# Replacements in a nanobody designed against a bacterial protein

The target was a bacterial carboxypeptidase regulatory-like domain-containing protein.

Target sequence: MRIFSLLVVLLLASFGCDSGPKLYDISGKVSFDGVPVAKGDITLRPEKTSTAPQGAMIKDGSFQMKANEGKYKVEIISTRLVPGKKGPMGEDAIEEFIPEKYNTKTTLSAEVKTTGKNELLFELTSKK

Starting nanobody, numbered sequentially rather than by an antibody scheme: EVQLQESGGGLVQAGGSLRLSCAASGSTDGIYYTGWYRQAPGKQREVVAVIQLFGSTNYVDSVKGRFTISRDNAKNTVYLQMNSLKPEDTAVYYCNVKYYSGGTKTEWGKGTLVTVSS

The two are predicted to dock like this:
């Protein structure tokens, strides 16, 4: 629903507000051990369970997305080839390399605000 | 709990195409990773392609440019489009998912046979 009236201002402001959720622009950067994450997913899971997770692809260390305002747990997941280990066809194997403390056991959080820019920075490390 | 069903395998001549499907059912809300794997007779199971919840993908080099992994979120189904098939692609193909449910869990499908004749 998109009905949004700007005329409602004066003491008539009870009409024209759409009760649907608003989405706000978010951008950000993700690195791992100082290297931009080439490909991955960033997921924003609402701290309230009544709304669906929102997210985006990470490409060349950057992401852009839209999300509702509020507080989120942040999960970051990426895969890469495993150097030196070969499959039966001579290919490198694939691994998930982002530590669990940044996804399934995440300690990362973010807040999406209604004013200002939502610019996020995640500098992840393999160090415990 | 998540249940997986693969389909779309069969016999095809070299150069042909197949599309595999991995349909997920049950408690699918926590799925963040789906992978296609294959196991040729007498060999270990190996990853072929992976797709994450918001669409990032990775492929082993031997299938890049020939195989495409994709997802239809409305159907909870992940596809593997396999083009320009070679006899070396003959294997049982398995899907798996990884999902969060009080910790990381993995569920595997039963597999679908792909045979590529020369």
């Amino acid at each position: 629903m998109r009905i949004f009236s700007l005329l409602v201002v004066l003491l008539l402001a009870s009409f024209g507000c759409d009760s649907g959720p608003k989405l706000y622009d978010i951008s950000g950067k993700v690195s791992f051990d100082g290297v931009p994450v080439a490909k991955g997913d960033i997921t924003l899971r609402p701290e309230k369970t009544s709304t669906a997770p929102q997210g985006a692809m990470i490409k060349d260390g950057s992401f852009q997305m839209k999300a509702n305002e509020g507080k989120y747990k942040v999960e970051i997941i990426s895969t890469r080839l495993v150097p030196g280990k070969k499959g039966p066809m001579g290919e490198d194997a694939i691994e998930e390399f982002i530590p669990e403390k940044y996804n399934t056991k995440t300690t990362l959080s973010a807040e999406v605000k209604t004013t200002g820019k939502n610019e996020l920075l995640f500098e992840l490390t393999s160090k415990k | 709990e998540v249940q997986l069903q693969e389909s779309g395998g069969g016999l095809v001549q070299a150069g042909g195409s197949l599309r595999l499907s991995c349909a997920a059912s049950g408690s699918t809300d926590g799925i963040y990773y789906t992978g296609w794997y294959r196991q040729a007779p007498g060999k270990q199971r190996e990853v072929v392609a992976v797709i994450q919840l918001f669409g990032s993908t990775n492929y082993v080099d031997s299938v890049k440019g020939r195989f495409t992994i994709s997802r239809d979120n409305a159907k909870n189904t992940v596809y593997l489009q396999m083009n320009s098939l070679k006899p070396e692609d003959t294997a049982v193909y398995y899907c798996n998912v990884k999902y969060y449910s009080g910790g990381t869990k993995t569920e595997w499908g039963k597999g679908t046979l792909v045979t590529v004749s020369s």

All structures and outcomes below were predicted by computation, and none was confirmed by experiment.

## 1. Binder positions 59 and 98

The candidate combining tyrosine 59 to tryptophan in CDR2 with lysine 98 to asparagine in CDR3 was predicted to bind less tightly than the starting design, which served as the first reference.

Binder Lys98 had formed a salt bridge with target Glu96, while binder Tyr59 had only grazed target Leu81 and Ile94. The candidate could not be placed reliably on the target, so its contacts were unknown. A short, neutral asparagine cannot sustain a salt bridge, which may explain the drop, although the bulkier tryptophan could also have contributed. Neither replacement was kept.

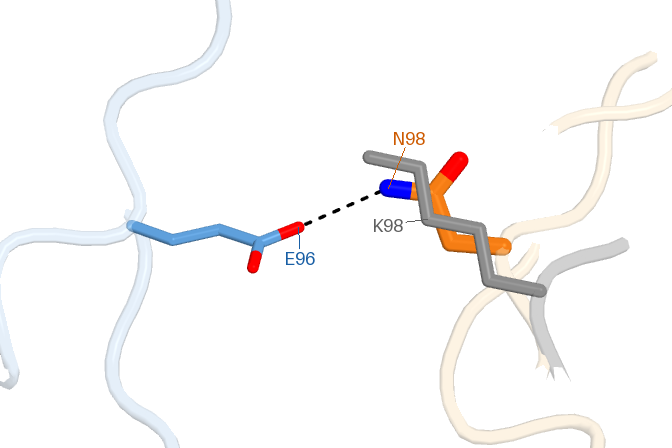
Lysine 98 to asparagine near target Glu96, with the old side chain in gray, the new one in orange and the target in blue. The close-ups each come from a single predicted structure, whose polar contacts are dashed; only those that persist from model to model count as bonds in the text.

## 2. Binder positions 58 and 100

With asparagine 58 to serine in CDR2 and tyrosine 100 to phenylalanine in CDR3, the computed affinity trailed that of the reference.

Binder Asn58 had hydrogen-bonded to target Thr79, and binder Tyr100 had rested against target Thr104. No dependable complex emerged for the candidate. Serine has less reach than asparagine, and phenylalanine keeps the ring but lacks the hydroxyl, so either could have made a poorer partner for these polar residues. The starting design remained the reference.

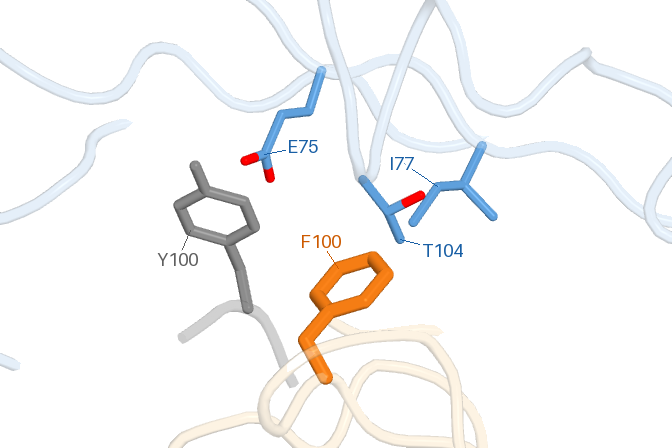
Tyrosine 100 to phenylalanine, with target Glu75, Ile77 and Thr104.

## 3. Binder position 53

With leucine 53 to isoleucine in CDR2, the predicted affinity stayed about where it was.

Both residues hydrogen-bonded to target Asp41 through their backbone. A main-chain bond can survive a change in side-chain branching, which probably explains why this exchange of similar hydrophobic residues mattered little. The reference kept its leucine.

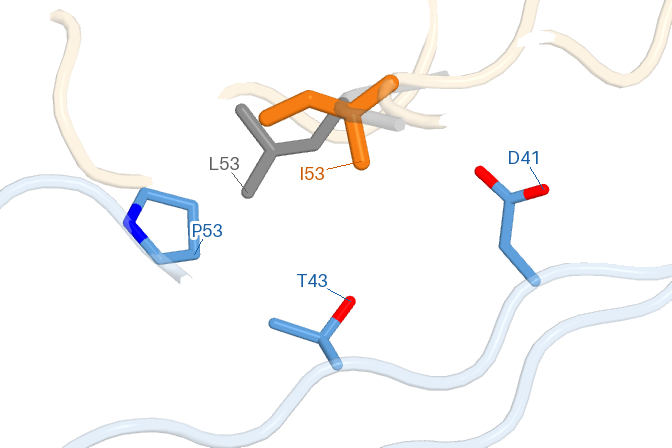
Leucine 53 to isoleucine, with target Asp41, Thr43 and Pro53.

## 4. Binder positions 53 and 59

With leucine 53 to tryptophan and tyrosine 59 to methionine, both in CDR2, the binder was expected to hold the target more avidly than the reference did.

Binder Trp53 retained the backbone hydrogen bond to target Asp41, and its large ring added no lasting contact. Binder Tyr59 had brushed target Leu81 and Ile94, whereas the flexible Met59 had no consistent partner. These contacts did not explain the gain, and neither replacement could be credited alone. Both went into the new reference.

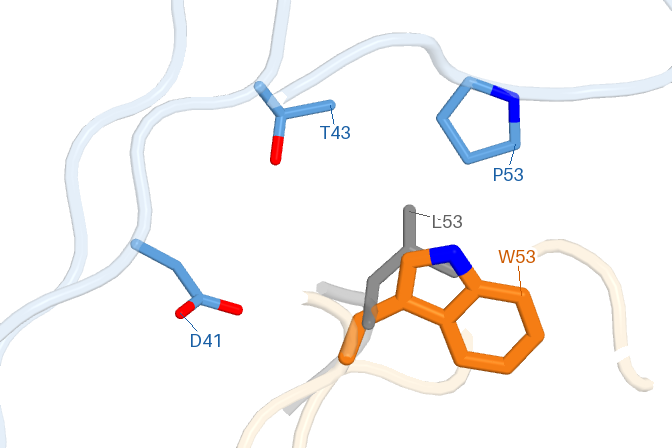
Leucine 53 to tryptophan, with target Asp41, Thr43 and Pro53.

## 5. Binder position 50

With valine 50 to threonine in place in CDR2, modelled binding rose.

In the reference, binder Val50 had scarcely reached target Ile94, but Thr50 packed against it. Threonine has nearly the shape of valine, with a hydroxyl in place of one methyl group, so it may have offered nonpolar contact while suiting partly polar surroundings. Binder framework residue Glu46 also came close to the similarly charged target Asp92, although any repulsion did not cancel the gain. Thr50 was carried forward.

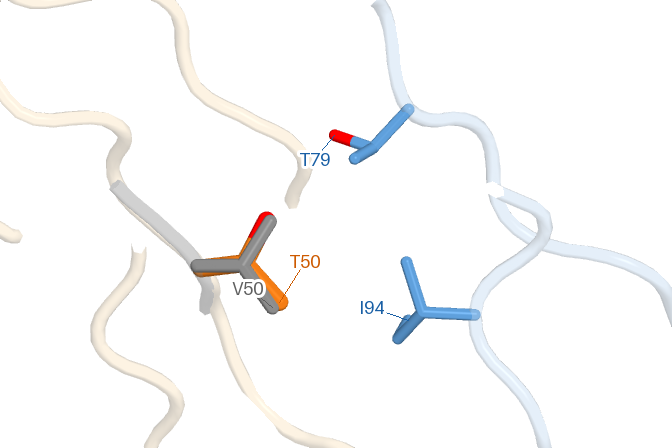
Valine 50 to threonine, with target Thr79 and Ile94.

## 6. Binder position 33

The candidate carrying tyrosine 33 to glutamine in CDR1 was predicted to bind far less tightly than the reference.

The ring of binder Tyr33 had lain against target Ile94. With glutamine, the binding arrangement became too uncertain to interpret. A flexible, polar amide was probably a poor substitute for a broad aromatic surface beside this hydrophobic residue. Tyr33 was retained.

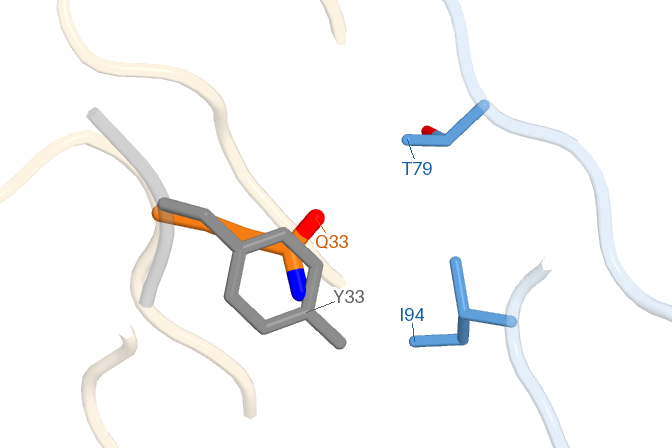
Tyrosine 33 to glutamine, with target Thr79 and Ile94.

## 7. Binder position 32

The predicted affinity conferred by tyrosine 32 to arginine in CDR1 exceeded that of the reference.

Binder Tyr32 had contacted target Ile77 and Glu96 and hydrogen-bonded to the latter. Arg32 kept the packing on target Ile77, formed a salt bridge with Glu96 and added a hydrogen bond to Asn103. Arginine seemed well matched to this mixed patch, with an aliphatic stem for the nonpolar surface and a positive tip for the carboxylate.

Elsewhere, binder Tyr33 gained contact with target Glu96, and binder Phe54 lost contact with target Gln54. This candidate became the reference.

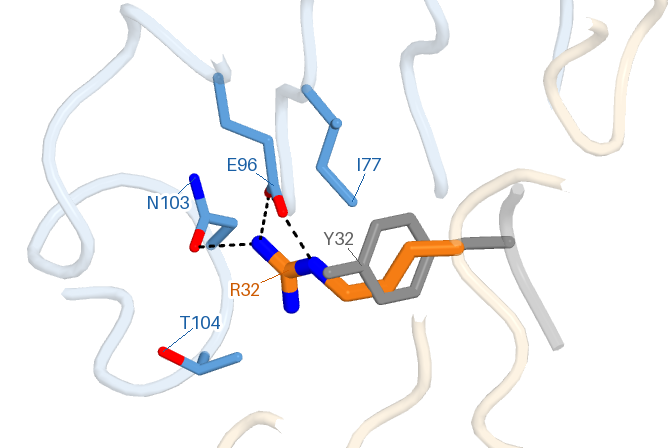
Tyrosine 32 to arginine, with target Ile77, Glu96, Asn103 and Thr104.

## 8. Binder position 56

With serine 56 to asparagine in CDR2, the computed affinity for the target fell.

Binder Ser56 had sat against target Gly40 and hydrogen-bonded to its backbone. Asn56 kept that bond, added another to the backbone of target Ile58 and touched target Lys39 and Met57. Binder Phe54 also reached target Met57.

However, binder Gln52, while gaining a hydrogen bond to target Asp41, lost its packing on target Asp41 and Ile77 and its bond to the Ile77 backbone. The larger side chain may have won its local contacts at the expense of the rest of the loop. Ser56 stayed.

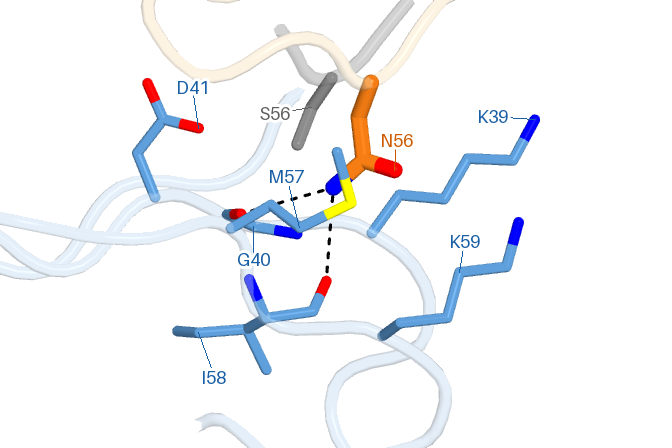
Serine 56 to asparagine, with target Lys39, Gly40, Asp41, Met57, Ile58 and Lys59.

## 9. Binder position 55

With glycine 55 to asparagine in CDR2, the binder was expected to bind much less avidly than the reference.

Both residues made only glancing contact with target Asp41 and Met57, while binder framework residue Val47 lost its packing against target Ile94. The contacts did little to explain so large a drop. Glycine can adopt backbone angles that are costly for most residues, so the loop may have relied on its flexibility or small size. The replacement was discarded.

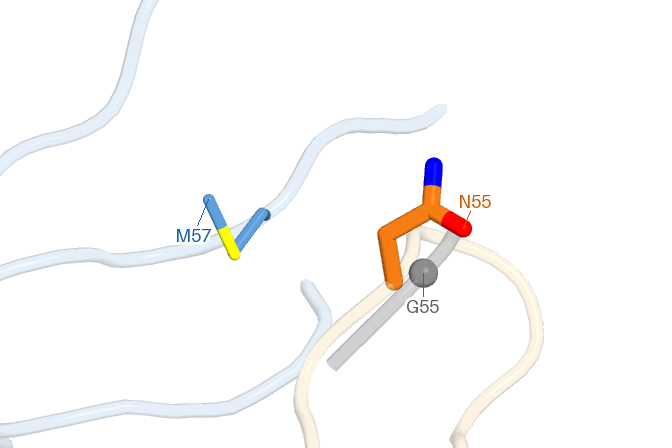
Glycine 55 to asparagine in the binder, with target Met57.

## 10. Binder position 54

With phenylalanine 54 to tyrosine in place in CDR2, predicted binding fell sharply.

Binder Phe54 had nestled against target Asp41, Thr43, Gly55 and Ala56, with its backbone hydrogen-bonded to that aspartate. The tyrosine candidate yielded no trustworthy placement. Since the only addition was a hydroxyl, the ring tip plausibly occupied a spot with no room or bonding partner for it. The reference kept Phe54.

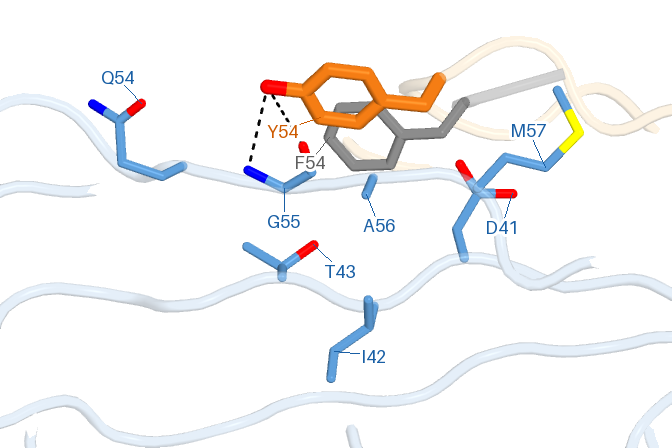
Phenylalanine 54 to tyrosine, with target residues including Asp41, Thr43, Gly55 and Ala56.

## 11. Binder position 58

The candidate with asparagine 58 to serine alone was predicted to bind far less tightly than the reference.

In CDR2 of the reference, Asn58 had hydrogen-bonded to target Lys39 and to the side chain and backbone of target Thr79, while leaning on Leu81. Ser58 held on to target Lys39 and Leu81 but lost Thr79, and binder Gln52 lost its own bonds to that threonine.

A new hydrogen bond from binder Tyr33 to target Glu96 and renewed contact between binder Phe54 and target Gln54 did not compensate. Serine was probably too short to support the network around target Thr79. Asn58 was retained.

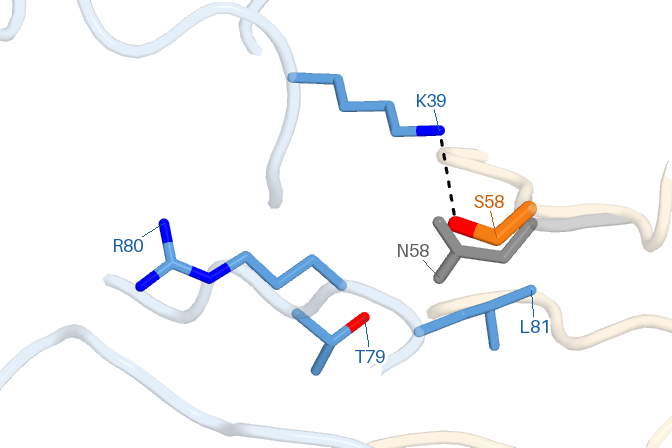
Asparagine 58 to serine, with target Lys39, Thr79, Arg80 and Leu81.

## 12. Binder positions 29 and 32

The modelled affinity conferred by aspartate 29 to glutamine and arginine 32 to glycine, both in CDR1, trailed that of the reference by a wide margin.

Binder Asp29 had only skimmed target Arg45, whereas binder Arg32 had engaged target Ile77, Glu96 and Asn103. The candidate's position on the target was unresolved. Glycine has no side chain for packing or charge pairing, making it the likelier cause, but the loss of negative charge at position 29 was not tested separately. Both replacements were dropped.

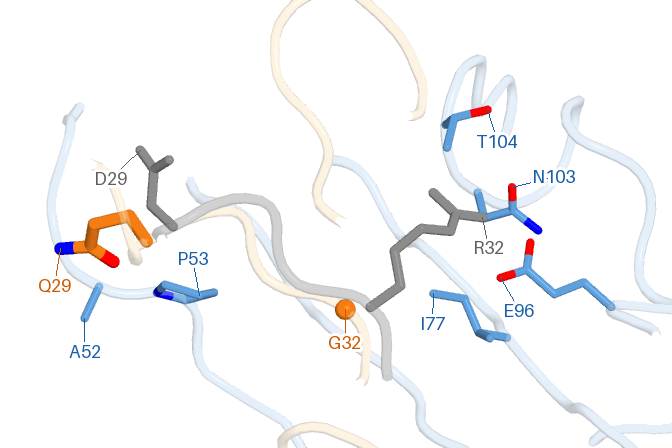
Arginine 32 to glycine and aspartate 29 to glutamine, with target Ala52, Pro53, Ile77, Glu96, Asn103 and Thr104.

## 13. Binder positions 32 and 59

With arginine 32 to tyrosine in CDR1 and methionine 59 to tyrosine in CDR2, both restoring starting residues, the predicted affinity fell steeply.

Binder Tyr32 packed against target Ile77 and Glu96, but a hydrogen bond replaced the salt bridge to Glu96, and the bond to target Asn103 disappeared. Binder Tyr33 also lost its packing on target Thr79 and Glu96. Position 59 made only marginal contact with target Leu81 as either residue. The contacts pointed toward position 32, although the pair could not establish that. The reference was unchanged.

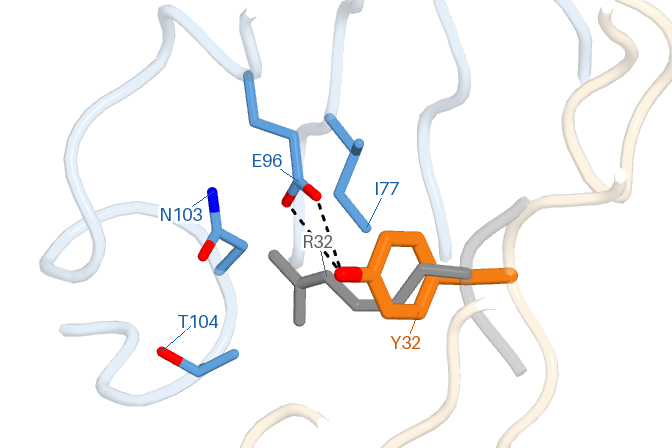
Arginine 32 to tyrosine, with target Ile77, Glu96, Asn103 and Thr104.

## 14. Binder positions 28 and 106

With threonine 28 to isoleucine in CDR1 and threonine 106 to asparagine in CDR3, the binder was expected to bind more avidly than the reference.

Neither position touched the target consistently before or after. The only new contact was elsewhere, between binder Asn58 and target Arg80. An indirect effect on loop shape was possible, but the contacts neither explained the gain nor showed which replacement mattered. Both were carried forward.

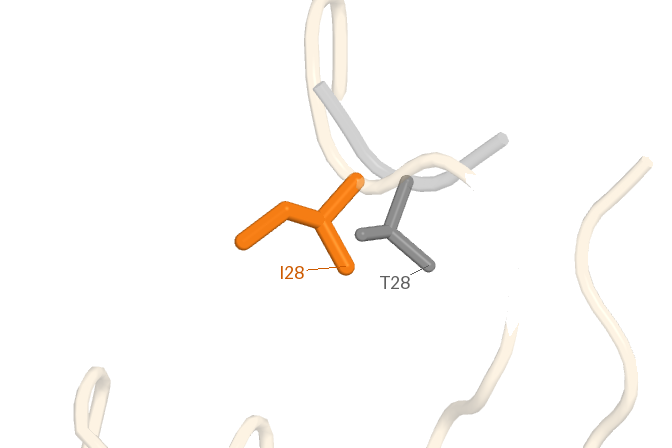
Threonine 28 to isoleucine, with no target residue near enough to be drawn.

## 15. Binder position 32

With arginine 32 to tyrosine in place as the only replacement, computed binding fell far below that of the reference.

Binder Tyr32 again lay against target Ile77 and Glu96 and hydrogen-bonded to Glu96, without the salt bridge or the bond to target Asn103. Binder Ser56 gained a hydrogen bond to target Asp41 but lost contact with target Lys39, and binder Asn58 parted from target Arg80. This candidate isolated position 32 and supported the inference that arginine's charge and reach suited the patch better than a neutral ring. Arg32 was kept.

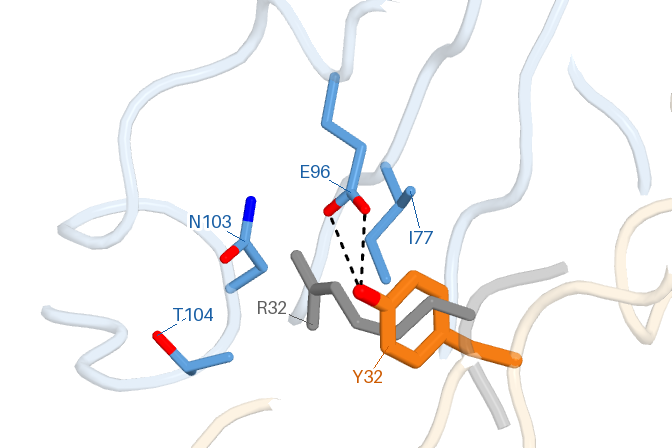
Arginine 32 to tyrosine, beside target Ile77, Glu96, Asn103 and Thr104.

## The final design

Candidate 14 was the best overall, with a confidently modelled interface and far stronger predicted binding than the starting nanobody. It differed from the start by Ile28, Arg32, Thr50, Trp53, Met59 and Asn106.

Final sequence: EVQLQESGGGLVQAGGSLRLSCAASGSIDGIRYTGWYRQAPGKQREVVATIQWFGSTNMVDSVKGRFTISRDNAKNTVYLQMNSLKPEDTAVYYCNVKYYSGGTKNEWGKGTLVTVSS

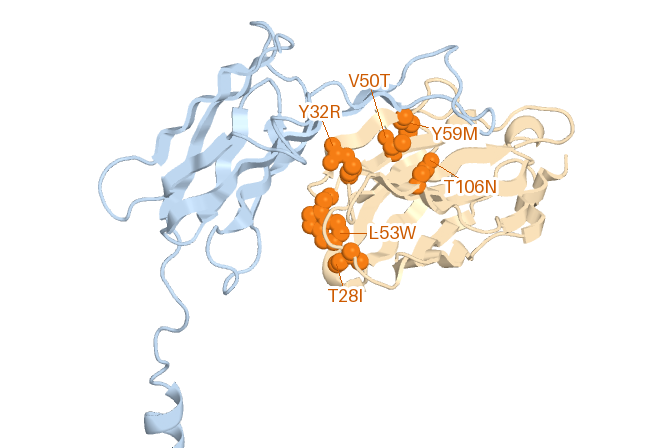
The whole final complex, with the target in pale blue, the binder in pale orange and the side chains that differ from the start as orange spheres.

## What this target wants from a binder

The predictions favored a CDR2 closely fitted to the target's strands. That meant amides at binder positions 52 and 58 to hydrogen-bond around target Thr79, and phenylalanine at 54 against target Asp41, Gly55 and Ala56. They also favored small residues in the binder's loop, glycine at 55 and serine at 56, along with threonine at 50 against target Ile94.

Around target Glu96, the predictions favored positive charge. Binder Arg32 had the clearest support, while binder Lys98 also formed a salt bridge but was changed only in a pair. An aromatic ring at binder position 33 covered target Thr79, Ile94 and Glu96.

The final model also paired binder Asp29 with target Arg45 and binder Tyr100 with target Thr104. The binder's framework residues Tyr37, Arg45, Val47 and Trp108 together covered target Leu81, Met89, Glu91 and Asp92. None of these binder residues was tested alone, and Ile28, Trp53, Met59 and Asn106 were favored only in pairs, for unclear reasons.

The predictions argued against giving up the binder's arginine at 32, removing the ring at 33, adding a hydroxyl at 54, enlarging 55 or 56 to asparagine, or shortening 58. They favored preserving the existing fit of CDR2, where even conservative replacements could be costly and extra local contacts did not guarantee a gain.